The site on this target, a DUF2294 domain-containing protein from the Terrabacteria group, mixes nonpolar side chains with charged ones and exposed backbone. A binder must cover the nonpolar surface without stranding polar groups away from water. The binder here is a nanobody, with residues numbered sequentially along each chain. All structures and binding outcomes are computed, not measured.

Target: MSKISIATEQLEKILSPKIKSIYKKQLEHQLSNISYRLFERTLVVILEGTVTPPEQLLKQSNCQQLAEQVRRAIDRIIQPQIKTTIEEAMNVKVIDFLSDTTIDTNRTAAIAIFEFHPKTDSDEK

Starting nanobody: QVQLQESGGGLVQAGGSLRLSCAASGSDVSKLVLGWYRQAPGKEREFVAGINKNGLLLYADSVKGRFTISRDNDTVYLQMNSLKPEDTAVYYCAAAKDIIDLADGEPDYWGQGTQVTVSS

In the starting design, the first lead, CDR2 lies against target Ile6, Gln10, Ile14 and Glu88 to Asn91. CDR1 also reaches target Asn91, while CDR3 meets target Arg41, Val92, Phe114 and His117.

## Round 1: CDR1 and CDR3

With Val33Ser + Asp101Glu + Gly105Lys in place, the binder is predicted to underperform the current lead. Binder Asp101 had paired with target Arg41 and His117, Val33 grazed target Asn91, and Gly105 had no stable partner. The variant yields no reliable pose, so the cause is unresolved.

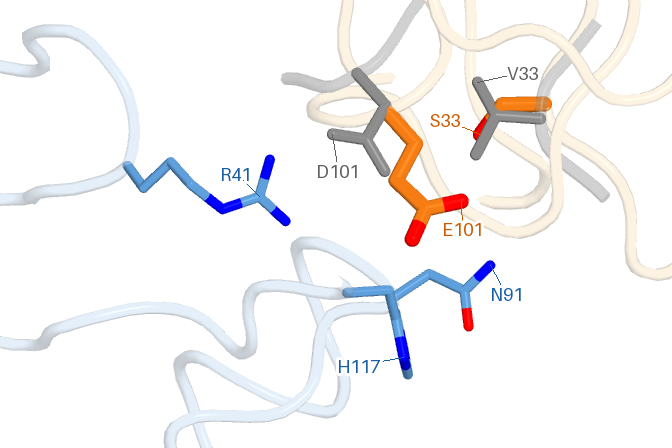
Asp101Glu and Val33Ser near target Arg41, Asn91 and His117, with old side chains gray, new ones orange and target residues blue. Throughout, dashed lines are the polar contacts of just the one model drawn; a bond that most other predictions lack is treated as absent in the text.

## Round 2: Position 56

According to the prediction, the Leu56Ala variant binds about as well as the current lead, which is retained. This CDR2 leucine contacts target Ile6, Gln10, Ile14 and Met90, whereas alanine only brushes Ile14. The binder shifts, and new contacts, including a salt bridge from its Lys64 to target Glu9, may compensate.

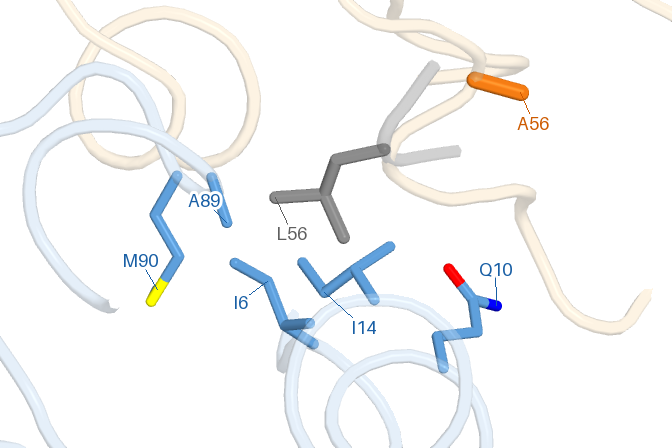
Leu56Ala with target Ile6, Gln10, Ile14 and Met90.

## Round 3: Positions 52 and 98

Predicted binding with Asn52Met + Asp98Tyr holds, leaving the lead unchanged. In CDR2, methionine trades hydrogen bonds to the backbone of target Ala89 and Met90 for packing on Met90 and Asn91. In CDR3, tyrosine gives up a salt bridge to target Arg41 and lies against Asn91, Val92, Lys93 and His117. In the shifted pose, added packing seems to offset lost polar bonds.

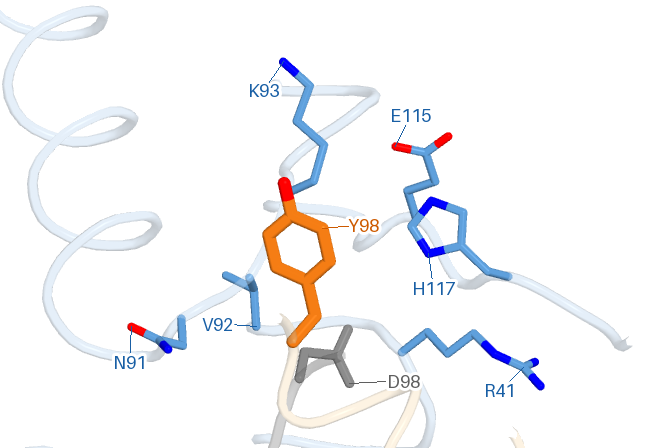
Asp98Tyr with target Arg41, Asn91, Val92, Lys93 and His117.

## Round 4: Position 101

Should the binder carry Asp101Asn, its predicted affinity rises, and this variant becomes the lead. Aspartate bonded to target Arg41 and His117; the neutral amide scarcely reaches His117. The binder resettles, and its Asp98 also loses those bonds, but its Ile99 gains a backbone-to-backbone hydrogen bond with target Asn91 and contact with Val92. Removing the charge may favor this seating of CDR3.

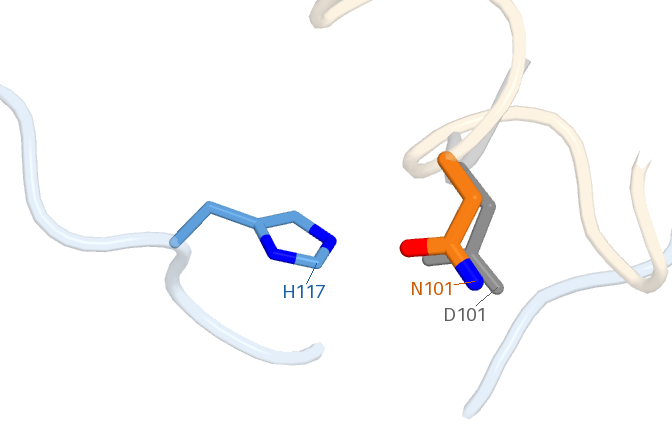
Asp101Asn near target His117, with the old binder laid onto the new pose.

## Round 5: Positions 56 and 106

With Leu56Asn + Glu106Gln in place, the binder is predicted to fall far below the current lead. Asn56 leaves the leucine's nonpolar patch and bonds to the backbone of target Ala89, while position 106 stays marginal. The pose moves, and binder Lys31 and Asn52 lose hydrogen bonds to target Asn91. Since alanine was tolerated at 56, polarity is a likelier culprit than lost bulk, though neither substitution is isolated.

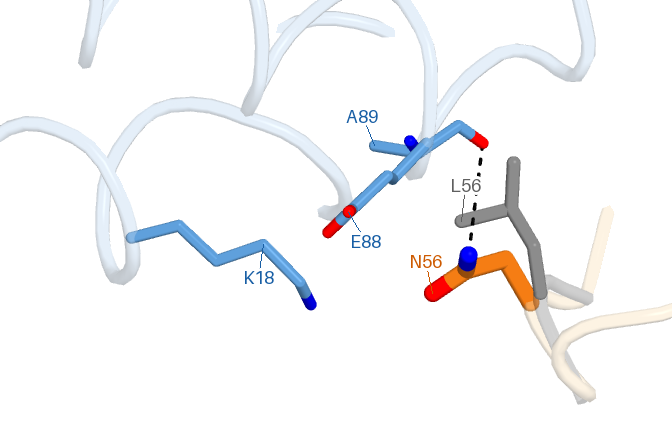
Leu56Asn near target Lys18, Glu88 and Ala89, with the old binder laid onto the new pose.

## Round 6: Positions 99 and 106

The Ile99Leu + Glu106Arg variant is predicted to bind better than the current lead and replaces it. Leu99 keeps the backbone bond to target Asn91 and packs on Asn91 and Val92 instead of Met90 and Val92. Where glutamate only skimmed target His117, the longer Arg106 rests against it and donates a hydrogen bond to its backbone. Either change could account for the gain.

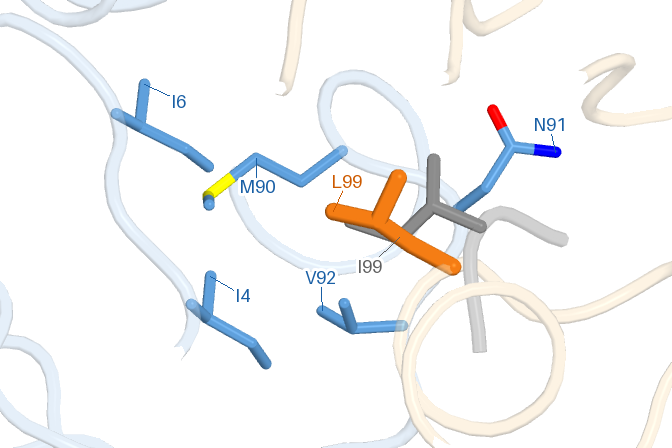
Ile99Leu with target Met90, Asn91 and Val92.

## Round 7: Positions 56, 99 and 107

Predicted binding with Leu56Asp + Leu99Ile + Pro107Ser worsens sharply, and no dependable pose emerges. Isoleucine at 99 served in earlier leads, and binder Pro107 had no lasting contact. A carboxylate facing target Ile6, Ile14 and Met90 would be costly to strip of water, making Asp56 the main suspect, although losing proline could also loosen CDR3.

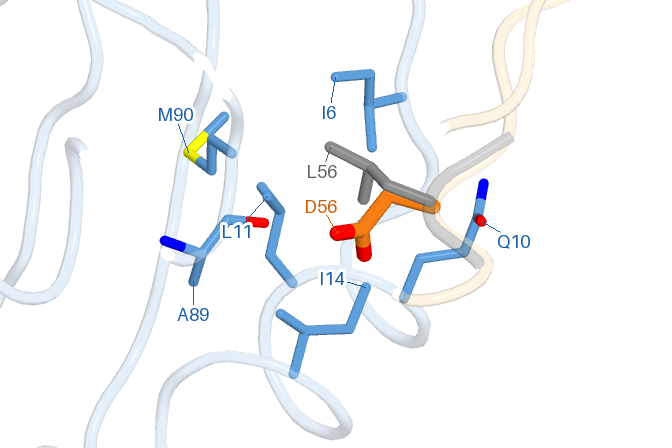
Leu56Asp near target Ile6, Ile14 and Met90, with the variant laid onto the earlier design's pose.

## Round 8: Positions 57 and 100

Should the binder carry Leu57Thr + Ile100Arg, its predicted affinity falls steeply. Thr57 preserves the backbone bond to target Gln10 and swaps packing for another hydrogen bond. Ile100 had nestled among target Arg41, Val92, Phe114 and Phe116; arginine instead lies along Glu115 to His117, forming a salt bridge with Glu115. The new polar bonds apparently cannot repay the lost nonpolar contact.

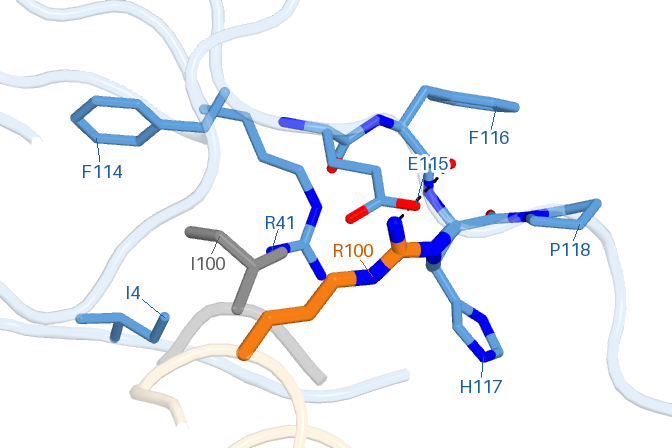
Ile100Arg with target Arg41, Phe114, Glu115, Phe116 and His117.

## Round 9: Positions 100 and 108

With Ile100Val + Asp108Leu in place, the binder is predicted to trail the current lead widely and has no credible pose. Valine may underfill the space beside target Val92, Phe114 and Phe116. Binder Asp108 had no consistent target contact, but replacing it could disturb the loop.

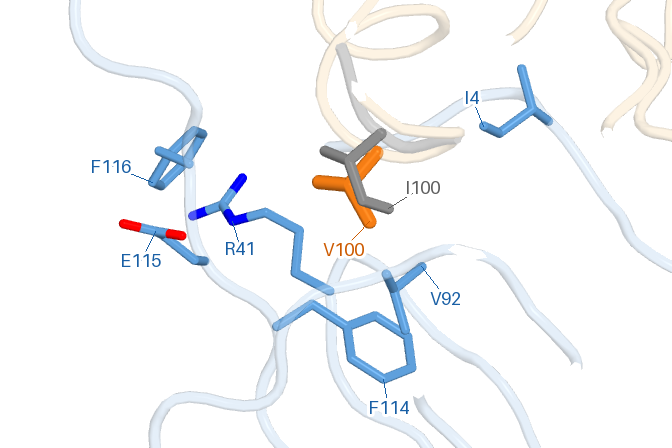
Ile100Val with target Val92, Phe114 and Phe116.

## Round 10: Positions 52 and 100

According to the prediction, the Asn52Gln + Ile100Lys variant binds far worse than the current lead, again without a trustworthy pose. Glutamine may be too long to reproduce the hydrogen bonds from binder Asn52 to target Ala89 and Asn91. Lysine would bring positive charge to a largely nonpolar patch beside target Arg41. Both could contribute.

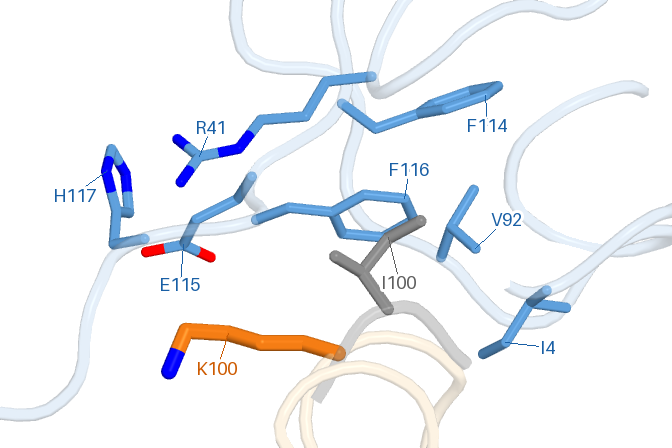
Ile100Lys with target Arg41, Val92, Phe114 and Phe116.

## Round 11: Positions 54, 100 and 104

Predicted binding with Asn54Phe + Ile100Phe + Asp104Asn improves, and all three are carried forward. Phe54 replaces a hydrogen bond to the backbone of target Ala89 with packing on Ala89 and Lys18. Phe100 retains target Val92, Phe114 and Phe116 and exchanges Arg41 for Ile4. Asn104 abandons a salt bridge with target Arg41 and bonds to the His117 backbone. Greater nonpolar burial plausibly helps, but the contributions cannot be separated.

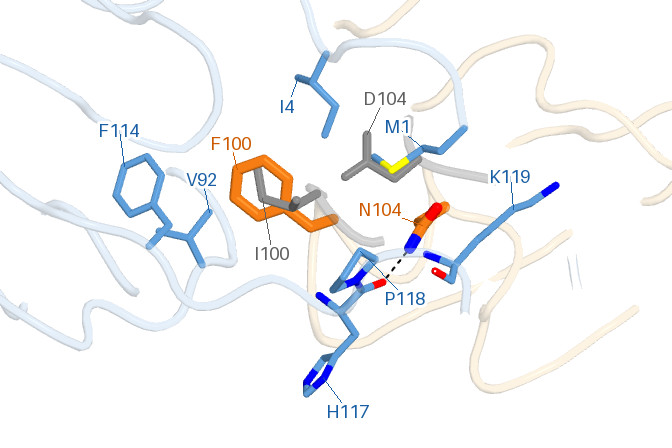
Ile100Phe and Asp104Asn with target Ile4, Val92, Phe114 and His117.

## Round 12: Position 56

Should the binder carry Leu56Phe, its predicted affinity falls. The ring keeps target Ile6, Gln10 and Met90 but meets Leu11 in place of Ile14. Because it remains well packed, the contacts do not clearly explain the loss; a rigid ring may simply fit less well.

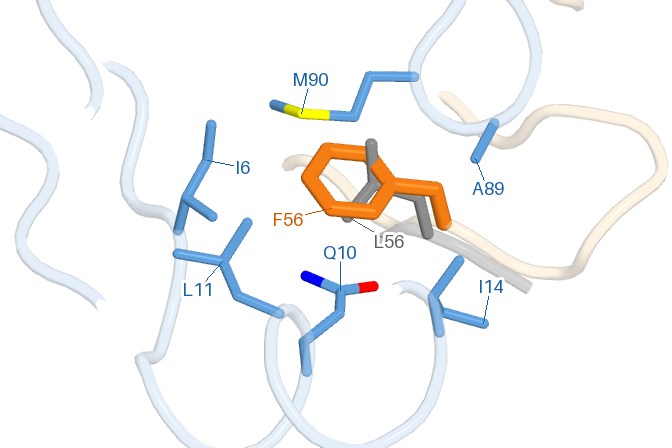
Leu56Phe with target Ile6, Gln10, Leu11, Ile14 and Met90.

## Round 13: Positions 57 and 106

With Leu57Phe + Arg106His in place, the binder is predicted to match the current lead, which stays. Phe57 reproduces leucine's packing and backbone bond with target Gln10. His106, like arginine in this lead, bonds to the backbone of target Pro118, while leaning on Thr120 instead of His117. The preserved hydrogen bonds may explain the tie.

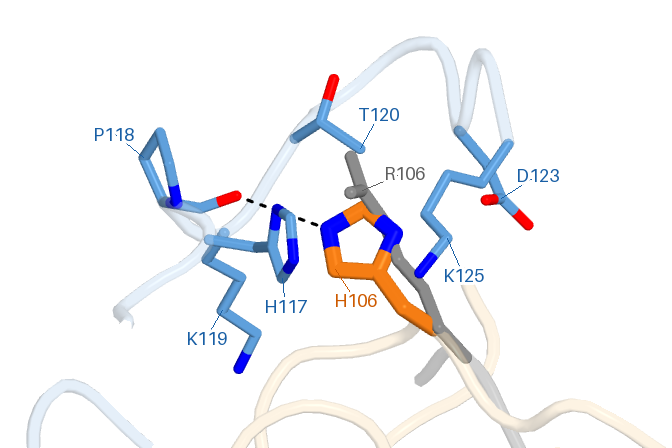
Arg106His with target His117, Pro118 and Thr120.

## Round 14: Positions 57, 58 and 104

The Leu57Phe + Leu58Tyr + Asn104Lys variant is predicted to bind much like the current lead and is not adopted. Phe57 again holds target Gln10, and Tyr58 moves from target Ile6 to Ile4. Lys104 loses the bond to the backbone of target His117 and rests on Met1. These contacts appear exchangeable.

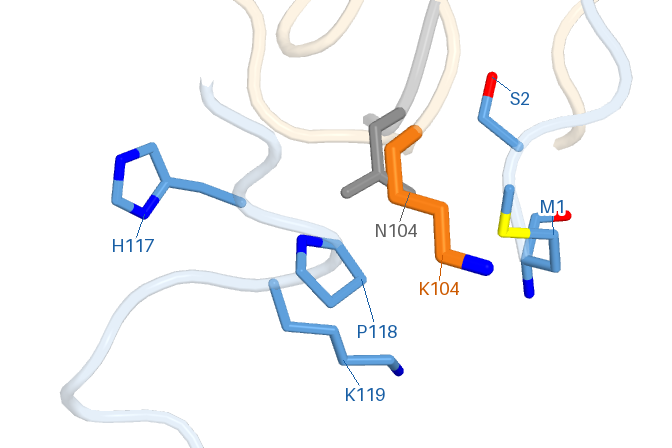
Asn104Lys with target Met1 and His117.

## Round 15: Position 100

Predicted binding with Phe100Met holds, so phenylalanine remains. Methionine keeps target Phe114 and Phe116 and picks up Arg41, losing Ile4 and Val92. A sizeable nonpolar side chain seems sufficient here, even without a ring.

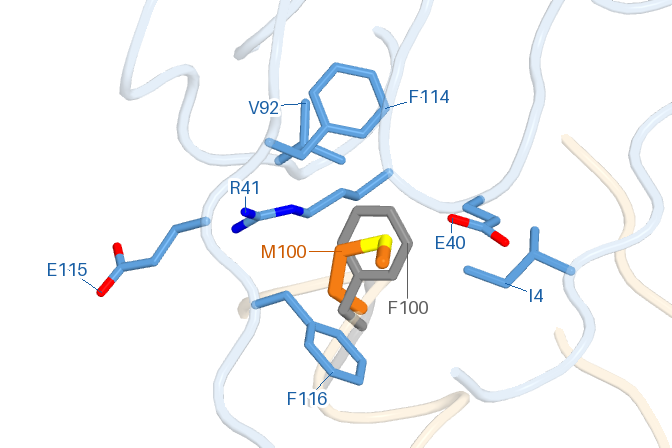
Phe100Met with target Ile4, Arg41, Val92, Phe114 and Phe116.

## Round 16: Positions 54 and 58

Should the binder carry Phe54Tyr + Leu58Lys, its predicted affinity drops markedly. Tyr54 keeps target Lys18 and Ala89 and adds Ile14. Lys58 leaves target Ile6 for Ile4 and the Lys3 backbone, and binder Leu99 loses target Val92. Either a charge beside these isoleucines or a partly buried tyrosine hydroxyl could be responsible.

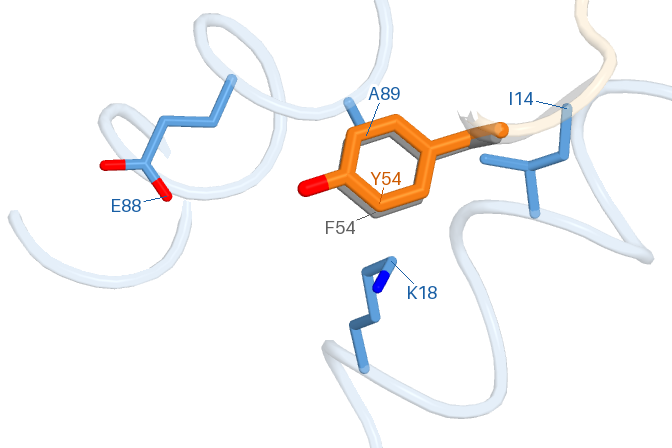
Phe54Tyr with target Ile14, Lys18 and Ala89.

## Round 17: Position 58

With Leu58Val in place, the binder is predicted to equal the current lead, which is kept. Valine contacts target Ile4 as well as Ile6, and binder Tyr59 and Asp61 gain backbone bonds to target Ser5 and Lys3. Binder Leu56 loses target Gln10, which may offset these additions.

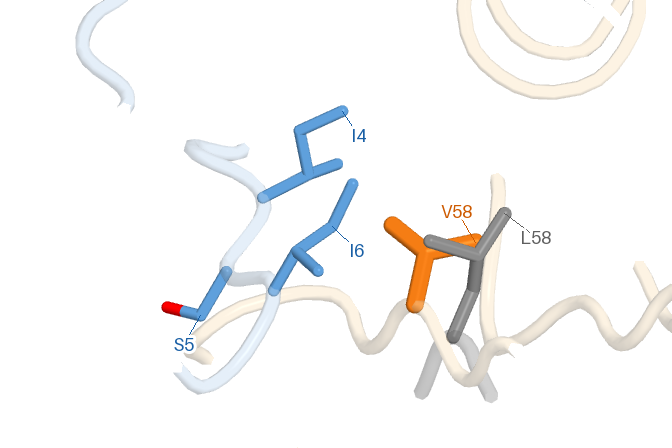
Leu58Val with target Ile4, Ser5 and Ile6.

## The resulting interface

The best design, from round 11, carries Asn54Phe + Ile99Leu + Ile100Phe + Asp101Asn + Asp104Asn + Glu106Arg. It is predicted to bind far better than the start, with a confidently modelled interface.

Final nanobody: QVQLQESGGGLVQAGGSLRLSCAASGSDVSKLVLGWYRQAPGKEREFVAGINKFGLLLYADSVKGRFTISRDNDTVYLQMNSLKPEDTAVYYCAAAKDLFNLANGRPDYWGQGTQVTVSS

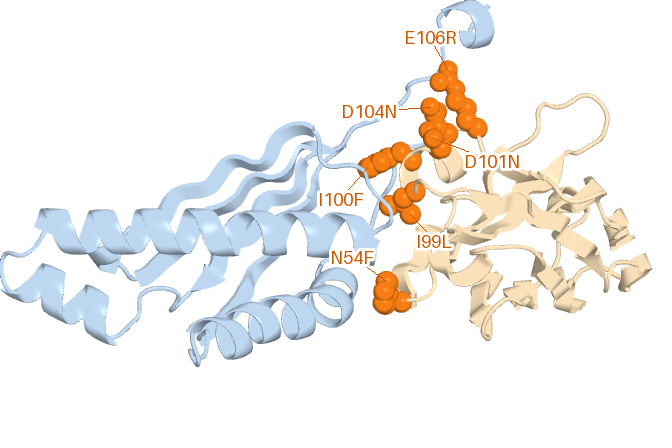
The final complex, with the target pale blue, the binder pale orange and side chains that differ from the start as orange spheres.

The predictions favor two nonpolar anchors. Binder position 56 suits leucine against target Ile6, Ile14 and Met90, and position 100 suits phenylalanine or methionine against target Phe114 and Phe116. Binder Phe54 and Leu99 extend this packing over target Ala89 and Val92, while position 58 accepts leucine, valine or tyrosine.

Hydrogen bonds surround these anchors. Target Asn91 engages binder Asn52 and the backbone at 31, 97 and 99, and target Gln10 engages the backbone at 57. Arginine or histidine at binder 106 reaches the backbone of target Pro118.

Salt bridges to target Arg41 appear dispensable, and the predictions prefer asparagine to aspartate at binder 101. They disfavor phenylalanine at 56. Less certainly, because these changes came in combination, they argue against polar residues at 56, lysine at 58, and basic residues or the smaller valine at 100.